# A nanobody against YcfA-like protein

The nanobody (VHH) covers a largely helical surface of YcfA-like protein, where hydrophobic patches lie among charged side chains. Everything here, structures and effects alike, is predicted, and no binding measurements are involved.

Target sequence, possibly a single domain: MTRREKLLEAICTNPKAVRFEDACQAAKHLGFIHHGGKGSHRAFKRKGEPVQLNFQNRQGTIPPYQARQLIAMIRKYGGNR

Starting nanobody: EVQLVESGGGLVQPGGSLRLSCAASGVTSSDYVMGWFRQAPGKGREFVATHYSGRLFDRTNYADSVKGRFTISRDNAGNSVYLQMNSLRAEDTAVYYCLFFEIPANPLNLGGEYWGQGTQVTVSS

Predicted structure:
Amino acid sequence: MTRREKLLEAICTNPKAVRFEDACQAAKHLGFIHHGGKGSHRAFKRKGEPVQLNFQNRQGTIPPYQARQLIAMIRKYGGNR
Amino acid sequence: EVQLVESGGGLVQPGGSLRLSCAASGVTSSDYVMGWFRQAPGKGREFVATHYSGRLFDRTNYADSVKGRFTISRDNAGNSVYLQMNSLRAEDTAVYYCLFFEIPANPLNLGGEYWGQGTQVTVSS
């Protein structure tokens, strides 16, 4: 199982404790590009995808609703590279 | 709206076993996480075990402190999850909460996070 697959699966199985850095890394693995934000906030966009991912670093993890949005993108883009 | 009904807590001696159950109703999402968290007195809510059910993959995950002793399983016909707890220890004493965490197919739909009422597990000689 690849490092990418391990990351995506860890996020999906523990959405209440997704690390900020892991969320950003997962977004990049899904073809999202850092679009804006700095410090404790990051925004990511993917060409052709109307949904923007935003992550807020709250004591090392992202809010669960942001994890849910990320997991929805994993569902959409994560099966085939 | 998702509703959860938990059962199976109780008082047991160290080394004993218990089986927790959580039944979900009102489920409309195709992907979701179900599982168990626990909270000991004076501590935060701690991850125990989860099952991600999704079209892309189907996976379980366990806290290191319970690996090899606890087993999460589900009823294939329904939206129920079970936690078989073996070789119980005093440190397993806590209120155990069932979690249902929705992953809607439409990413613009935020979905929900639902918790059971909690069931007390006490491990004491």

Numbering is sequential along each chain rather than following an antibody scheme. Each step alters the template, the best design so far, and is compared with it. Substituted residues are always the binder's, and the residues they touch are the target's.

## CDR2 and its partner loops

Step 1. Binder R55 lies near the like-charged target R75, and L56 packs against I74 and G78. What follows from R to W at position 55 with L to K at position 56?

Result: The variant ranks worse, with no reliable pose. Lysine may simply move the repulsion with R75 one position along.

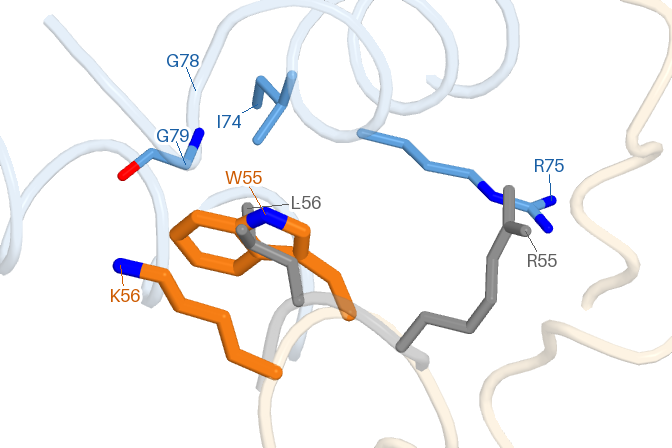
Substitutions at 55 and 56, overlaid on the template's pose near I74, R75 and G78, with old side chains gray, new ones orange and target residues blue. Here and below, any dashes link polar atoms that lie close in one sampled model; a bond that most other predictions lack is treated as absent in the text.

Step 2. Binder G111 only grazes target R68. How does G to F at position 111 fare alongside L to V at position 56?

Result: It ranks far worse and cannot be placed confidently. A ring may crowd the loop, or valine may reach too little of the target.

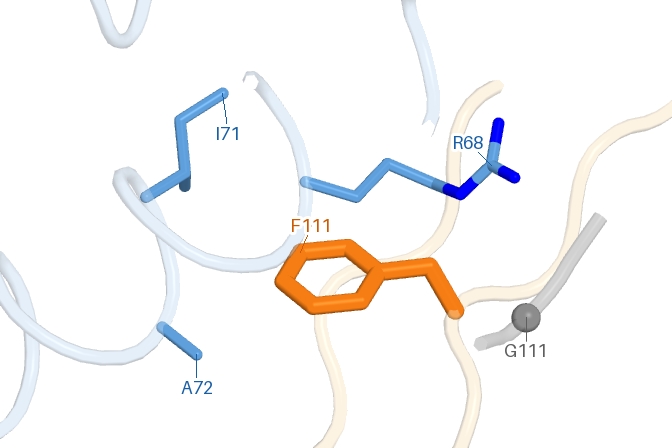
G to F at 111, with target R68, I71 and A72.

Step 3. Binder P107 rests on target V51 and M73. What about P to L at position 107 with L to F at position 56?

Result: The model rates binding less likely and leaves the pose uncertain. Both sites stay hydrophobic, so shape or loop rigidity may matter.

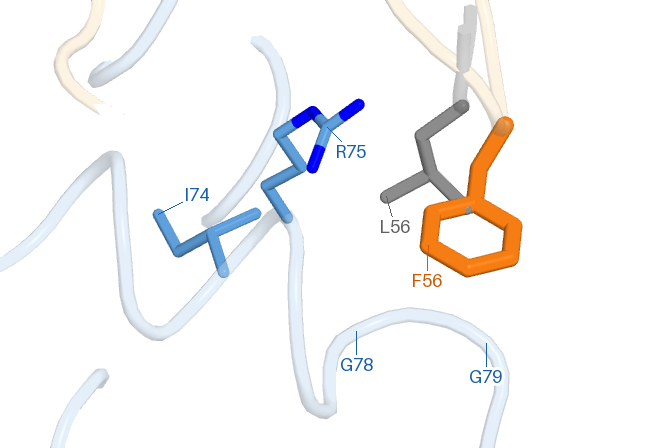
L to F at 56, with target I74, R75, G78 and G79.

Step 4. Binder F101 packs against target P15, K16, P64 and R68. What comes of F to P at position 101 with L to V at position 56?

Result: The pair is predicted to destabilize the complex greatly, and no dependable pose emerges. Proline probably cannot cover the same surface.

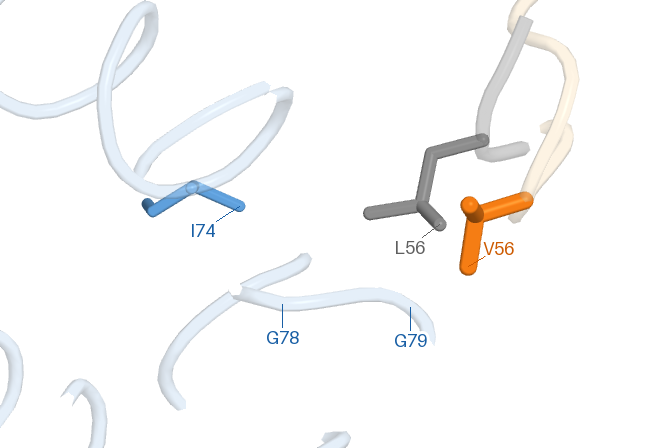
L to V at 56, overlaid on the template's pose near target I74, G78 and G79.

Step 5. Binder Y52 lies against target C12 and T13, while E113 forms a salt bridge with K16. How do Y to W at position 52 and E to N at position 113 perform?

Result: They rank far worse, with the placement unresolved. Asparagine gives up the charge pairing, and tryptophan may fit poorly.

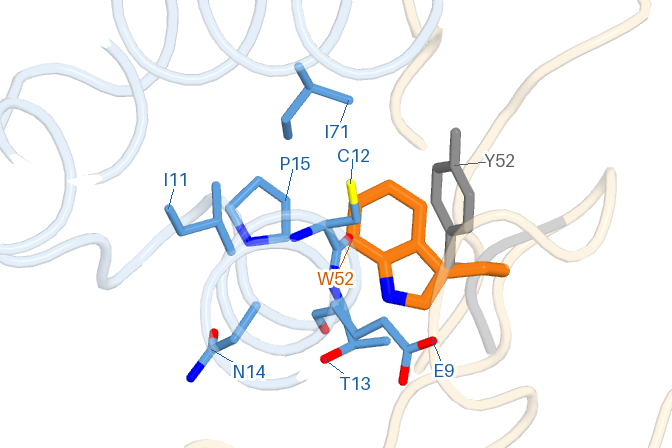
Y to W at 52, overlaid on the template's pose near target C12, T13 and I71.

## CDR3 and the surface around target R68

Step 6. Binder I103 packs on target R68 and I71. What happens with I to G at position 103 and L to F at position 56?

Result: Binding is much less likely, by the model, which settles on no pose. Glycine plausibly leaves a hydrophobic gap.

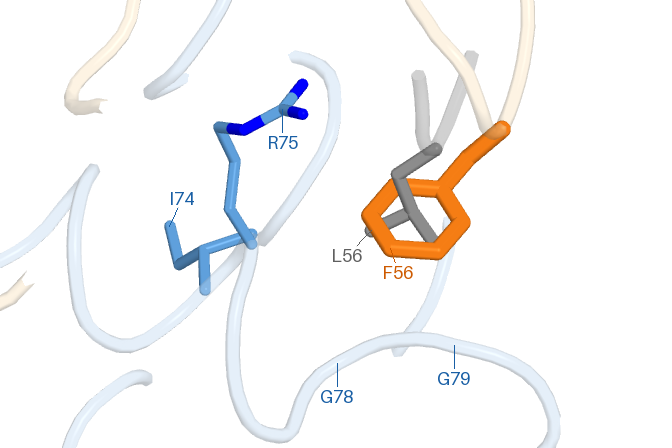
L to F at 56, beside target I74, R75, G78 and G79.

Step 7. How do I to Y at position 103, against target R68 and I71, and P to V at position 107, against V51 and M73, compare?

Result: The design ranks far worse and lacks a trustworthy pose. Tyrosine may be too large, or the loop may need proline's stiffness.

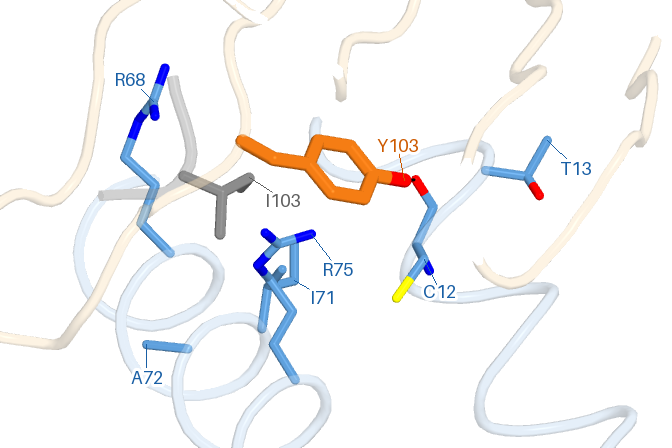
I to Y at 103, with target R68, I71 and A72.

Step 8. The backbone of binder G112 hydrogen-bonds to target R68. What is the effect of G to S at position 112 with P to R at position 107?

Result: A large destabilization is predicted, with no firm geometry. Arginine brings charge to a hydrophobic patch, and serine may restrict the backbone.

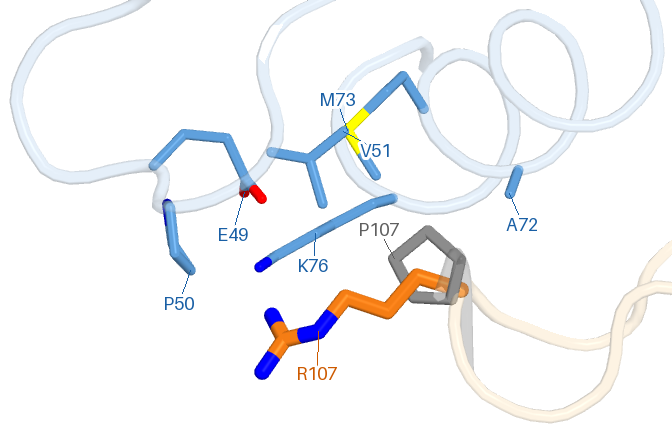
P to R at 107, with target V51, M73 and K76.

Step 9. Binder D31, in CDR1, forms a salt bridge with target R75. What do D to Y at position 31 and G to L at position 111, beside R68, bring?

Result: The variant ranks far worse, its orientation uncertain. Either the lost charge or added loop bulk could be responsible.

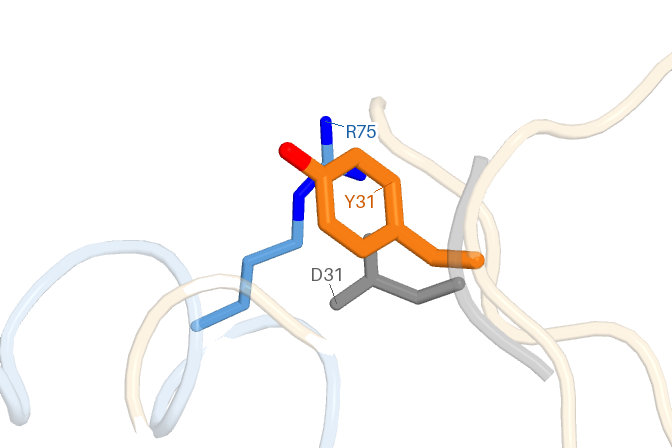
D to Y at 31, with target R75.

Step 10. Binder F101 and G112 both meet target R68. What about F to V at position 101 with G to D at position 112?

Result: The model finds binding far less likely and offers no secure pose. Aspartate could pair with arginine, but any benefit seems outweighed by lost packing or backbone freedom.

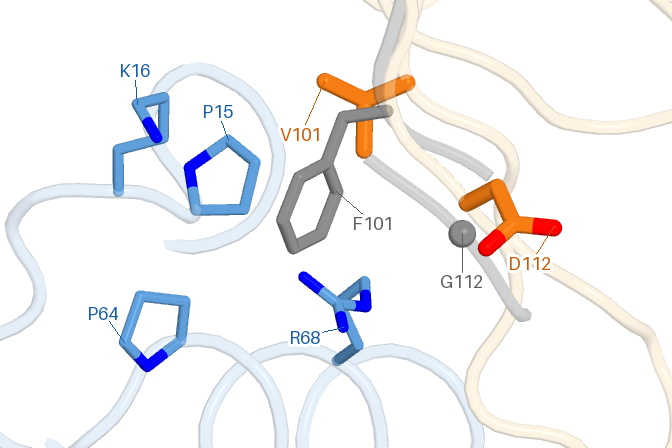
Substitutions at 101 and 112, with target P15, K16, P64 and R68.

Step 11. At the same sites, how do F to Y at position 101 and G to S at position 112 fare?

Result: These also rank far worse, without a convincing pose. Such modest additions suggest a tight fit at one or both sites.

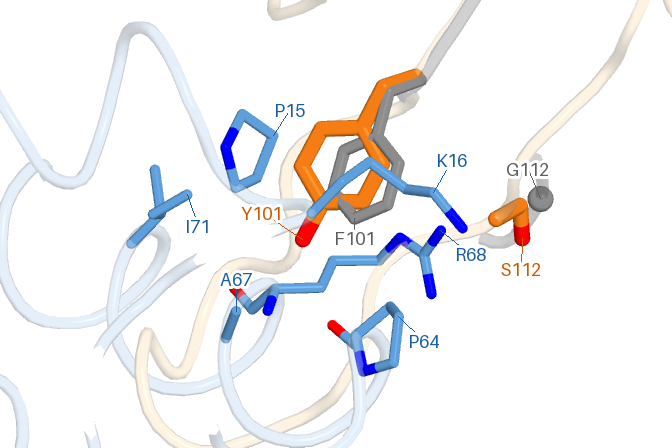
Substitutions at 101 and 112, overlaid on the template's pose near target P15, P64 and R68.

## Contacts across CDR2 and CDR3

Step 12. Binder P104 touches target R68, and Y52 covers C12 and T13. What follows from P to I at position 104 with Y to S at position 52?

Result: The complex is predicted to be much less stable, and its arrangement is unclear. Losing aromatic packing or loop rigidity could explain this.

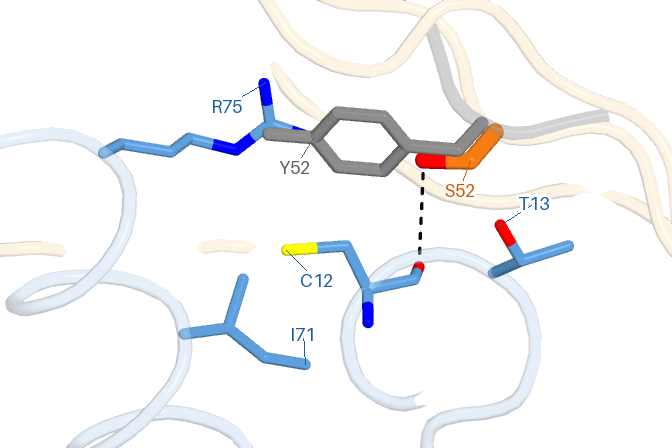
Y to S at 52, with target C12, T13, I71 and R75.

Step 13. Binder D58 has no steady target contact, and L108 packs on V51. What happens with D to S at position 58 and L to A at position 108?

Result: The design ranks better and becomes the template. S58 stays clear of the target, and A108 just brushes V51 and Q69. Binder I103 and P104 gain target A72, and R59 gains T13. Binder L56 loses I74, R59 its packing on E9, and E102 its backbone bond to R68. The loops may seat better, though neither substitution is isolated.

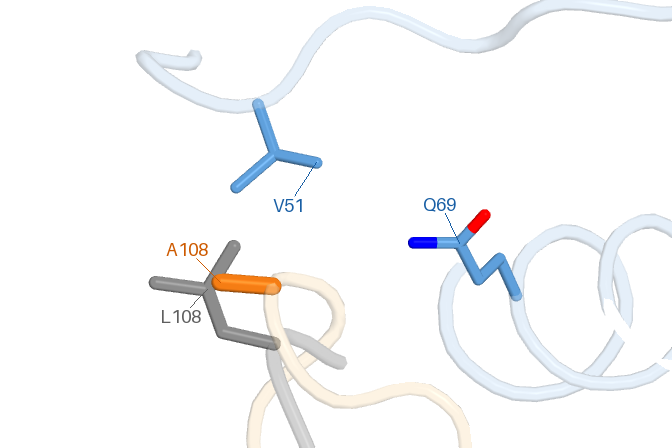
L to A at 108, with target V51 and Q69.

Step 14. Binder F57 packs against target E9 and C12, and G111 grazes R68. How do F to L at position 57 and G to S at position 111 compare?

Result: They rank far worse, leaving the pose in doubt. Leucine may cover too little, or 111 may need glycine's flexibility.

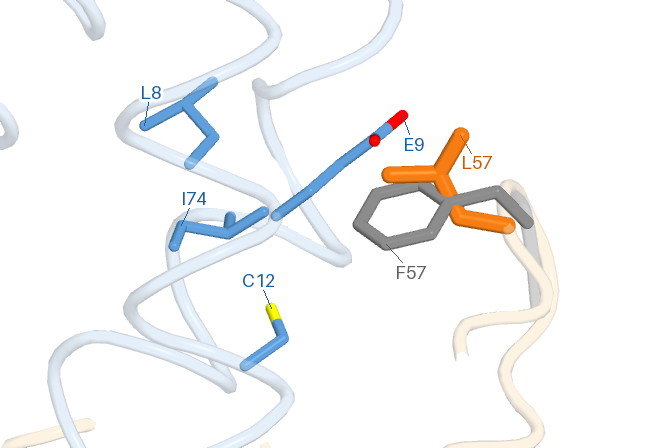
F to L at 57, overlaid on the template's pose near target E9, C12 and I74.

Step 15. Binder L56 now touches target R75 and G78, while L110 packs on Y65 and Q69 and bonds to R68 through its backbone. What comes of L to W at position 56 with L to G at position 110?

Result: The pair is predicted to stabilize the complex and is carried forward. W56 hydrogen-bonds to the backbone of target I74 and R75 and packs on R75, G78 and G79, while G110 scarcely meets R68. Binder R59 regains packing on E9, but P107 loses a backbone bond to Q69 and E113 a salt bridge to R68. The indole's contacts or a more flexible CDR3 could account for the gain.

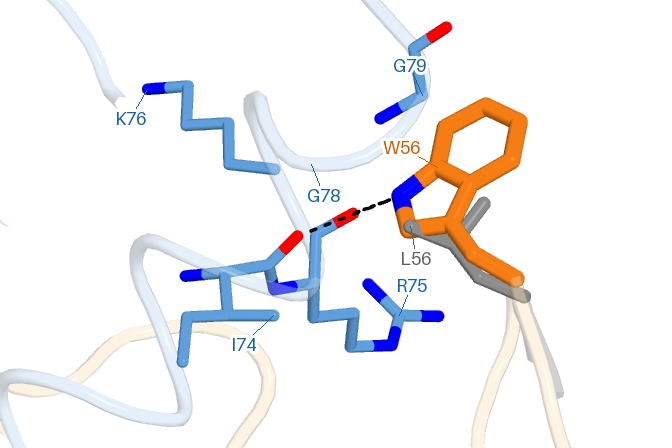
L to W at 56, with target I74, R75, G78 and G79.

Step 16. Binder W56 bonds to the target backbone, and F101 spans P15, K16, P64 and R68. What about W to F at position 56 with F to D at position 101?

Result: The variant ranks far worse. F56 hardly reaches R75, and D101 keeps P15 and forms a salt bridge with R68. That bridge and new CDR3 backbone bonds to target R75 and Q69 apparently cannot replace the lost contacts.

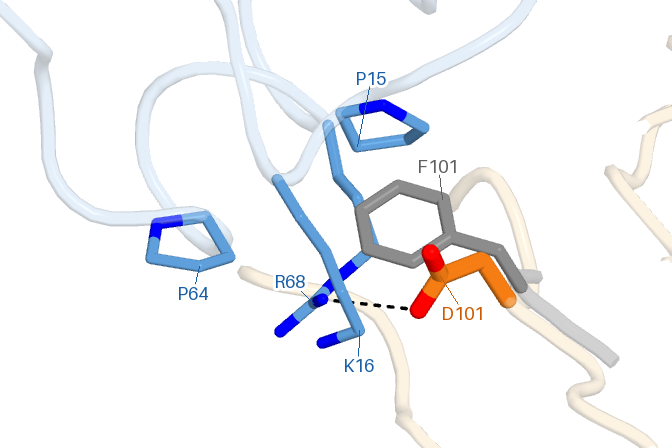
F to D at 101, with target P15, K16, P64 and R68.

Step 17. Binder A105 lightly touches target R75. How does A to F at position 105 fare with F to I at position 101, beside P15 and P64?

Result: Modelled binding is far less likely, and no pose is credible. Isoleucine may not match the flat ring, or the new phenylalanine may crowd the interface.

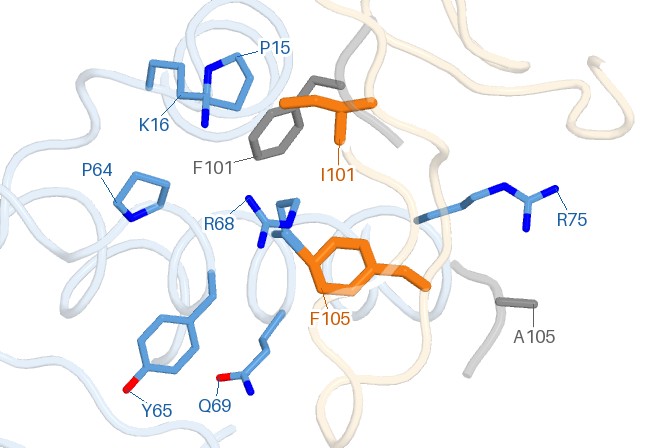
Substitutions at 101 and 105, with target P15, P64, R68 and R75.

Step 18. Binder R59 packs on target E9 and T13 and forms a salt bridge with E9, while P104 touches R68. What do R to H at position 59 and P to V at position 104 bring?

Result: The design ranks far worse. H59 keeps the packing but offers E9 only a hydrogen bond, and V104 still touches R68. Among other shifts, binder Y52 loses T13 and I71, and W56 its bond to I74. Weaker charge pairing or a looser loop may be the cause.

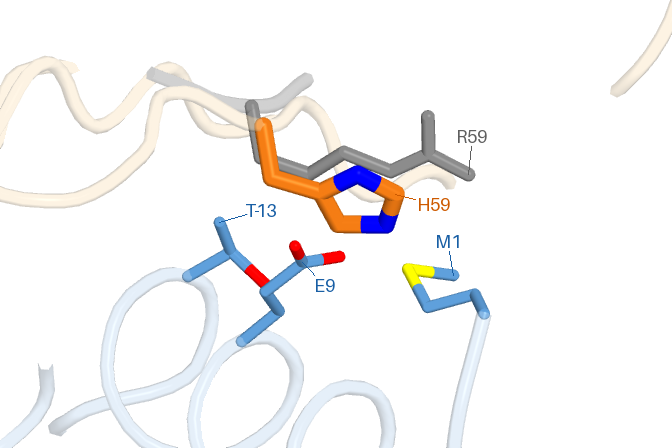
R to H at 59, with target M1, E9 and T13.

Step 19. Binder W56 lies against target R75, G78 and G79, with hydrogen bonds to the backbone, and N109 has no steady contact. What follows from W to L at position 56 with N to D at position 109?

Result: This ranks far better and becomes the template. L56 keeps the packing without the hydrogen bonds, and D109 stays off the target. Binder F47, F57 and P107 gain target N14, I74 and K76 respectively, while W115 loses K16. The contacts do not clearly explain so large a gain, though aspartate may complement the positively charged surface from a distance.

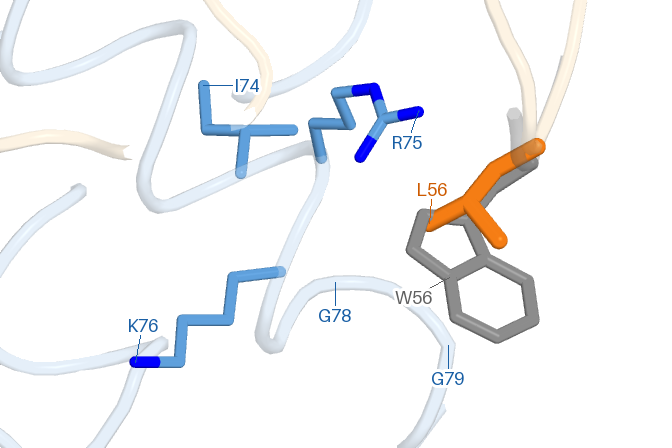
W to L at 56, with target I74, R75, G78 and G79.

## What the target asks of a binder

The best design overall comes from step 19: EVQLVESGGGLVQPGGSLRLSCAASGVTSSDYVMGWFRQAPGKGREFVATHYSGRLFSRTNYADSVKGRFTISRDNAGNSVYLQMNSLRAEDTAVYYCLFFEIPANPADGGGEYWGQGTQVTVSS

It ranks far better than the start and has a confidently predicted interface. It carries S58, A108, D109 and G110, with leucine restored at 56.

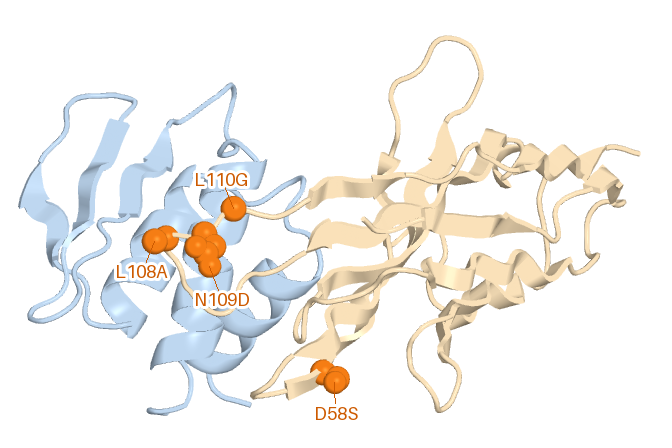
The final complex, target pale blue and binder pale orange, with side chains that differ from the start as orange spheres.

Because substitutions come in pairs, individual preferences remain inferences. The predictions favor charged binder residues facing opposite target charges: D31 with R75, R59 with E9, and E113 with K16. They favor aromatic Y52 and F57 around target C12, and F101 across P15, P64 and R68. Leucine suits 56, against R75, G78 and G79, and tryptophan is also accommodated.

In CDR3, the predictions favor hydrophobic I103, P104 and P107 along the helix from target R68 to K76, with G111 and G112 offering their backbones to R68. Small or acidic residues are favored at 108 to 110, which make little direct contact. They argue against replacing F101 or those prolines, adding side chains at 111 or 112, and giving up the salt bridges.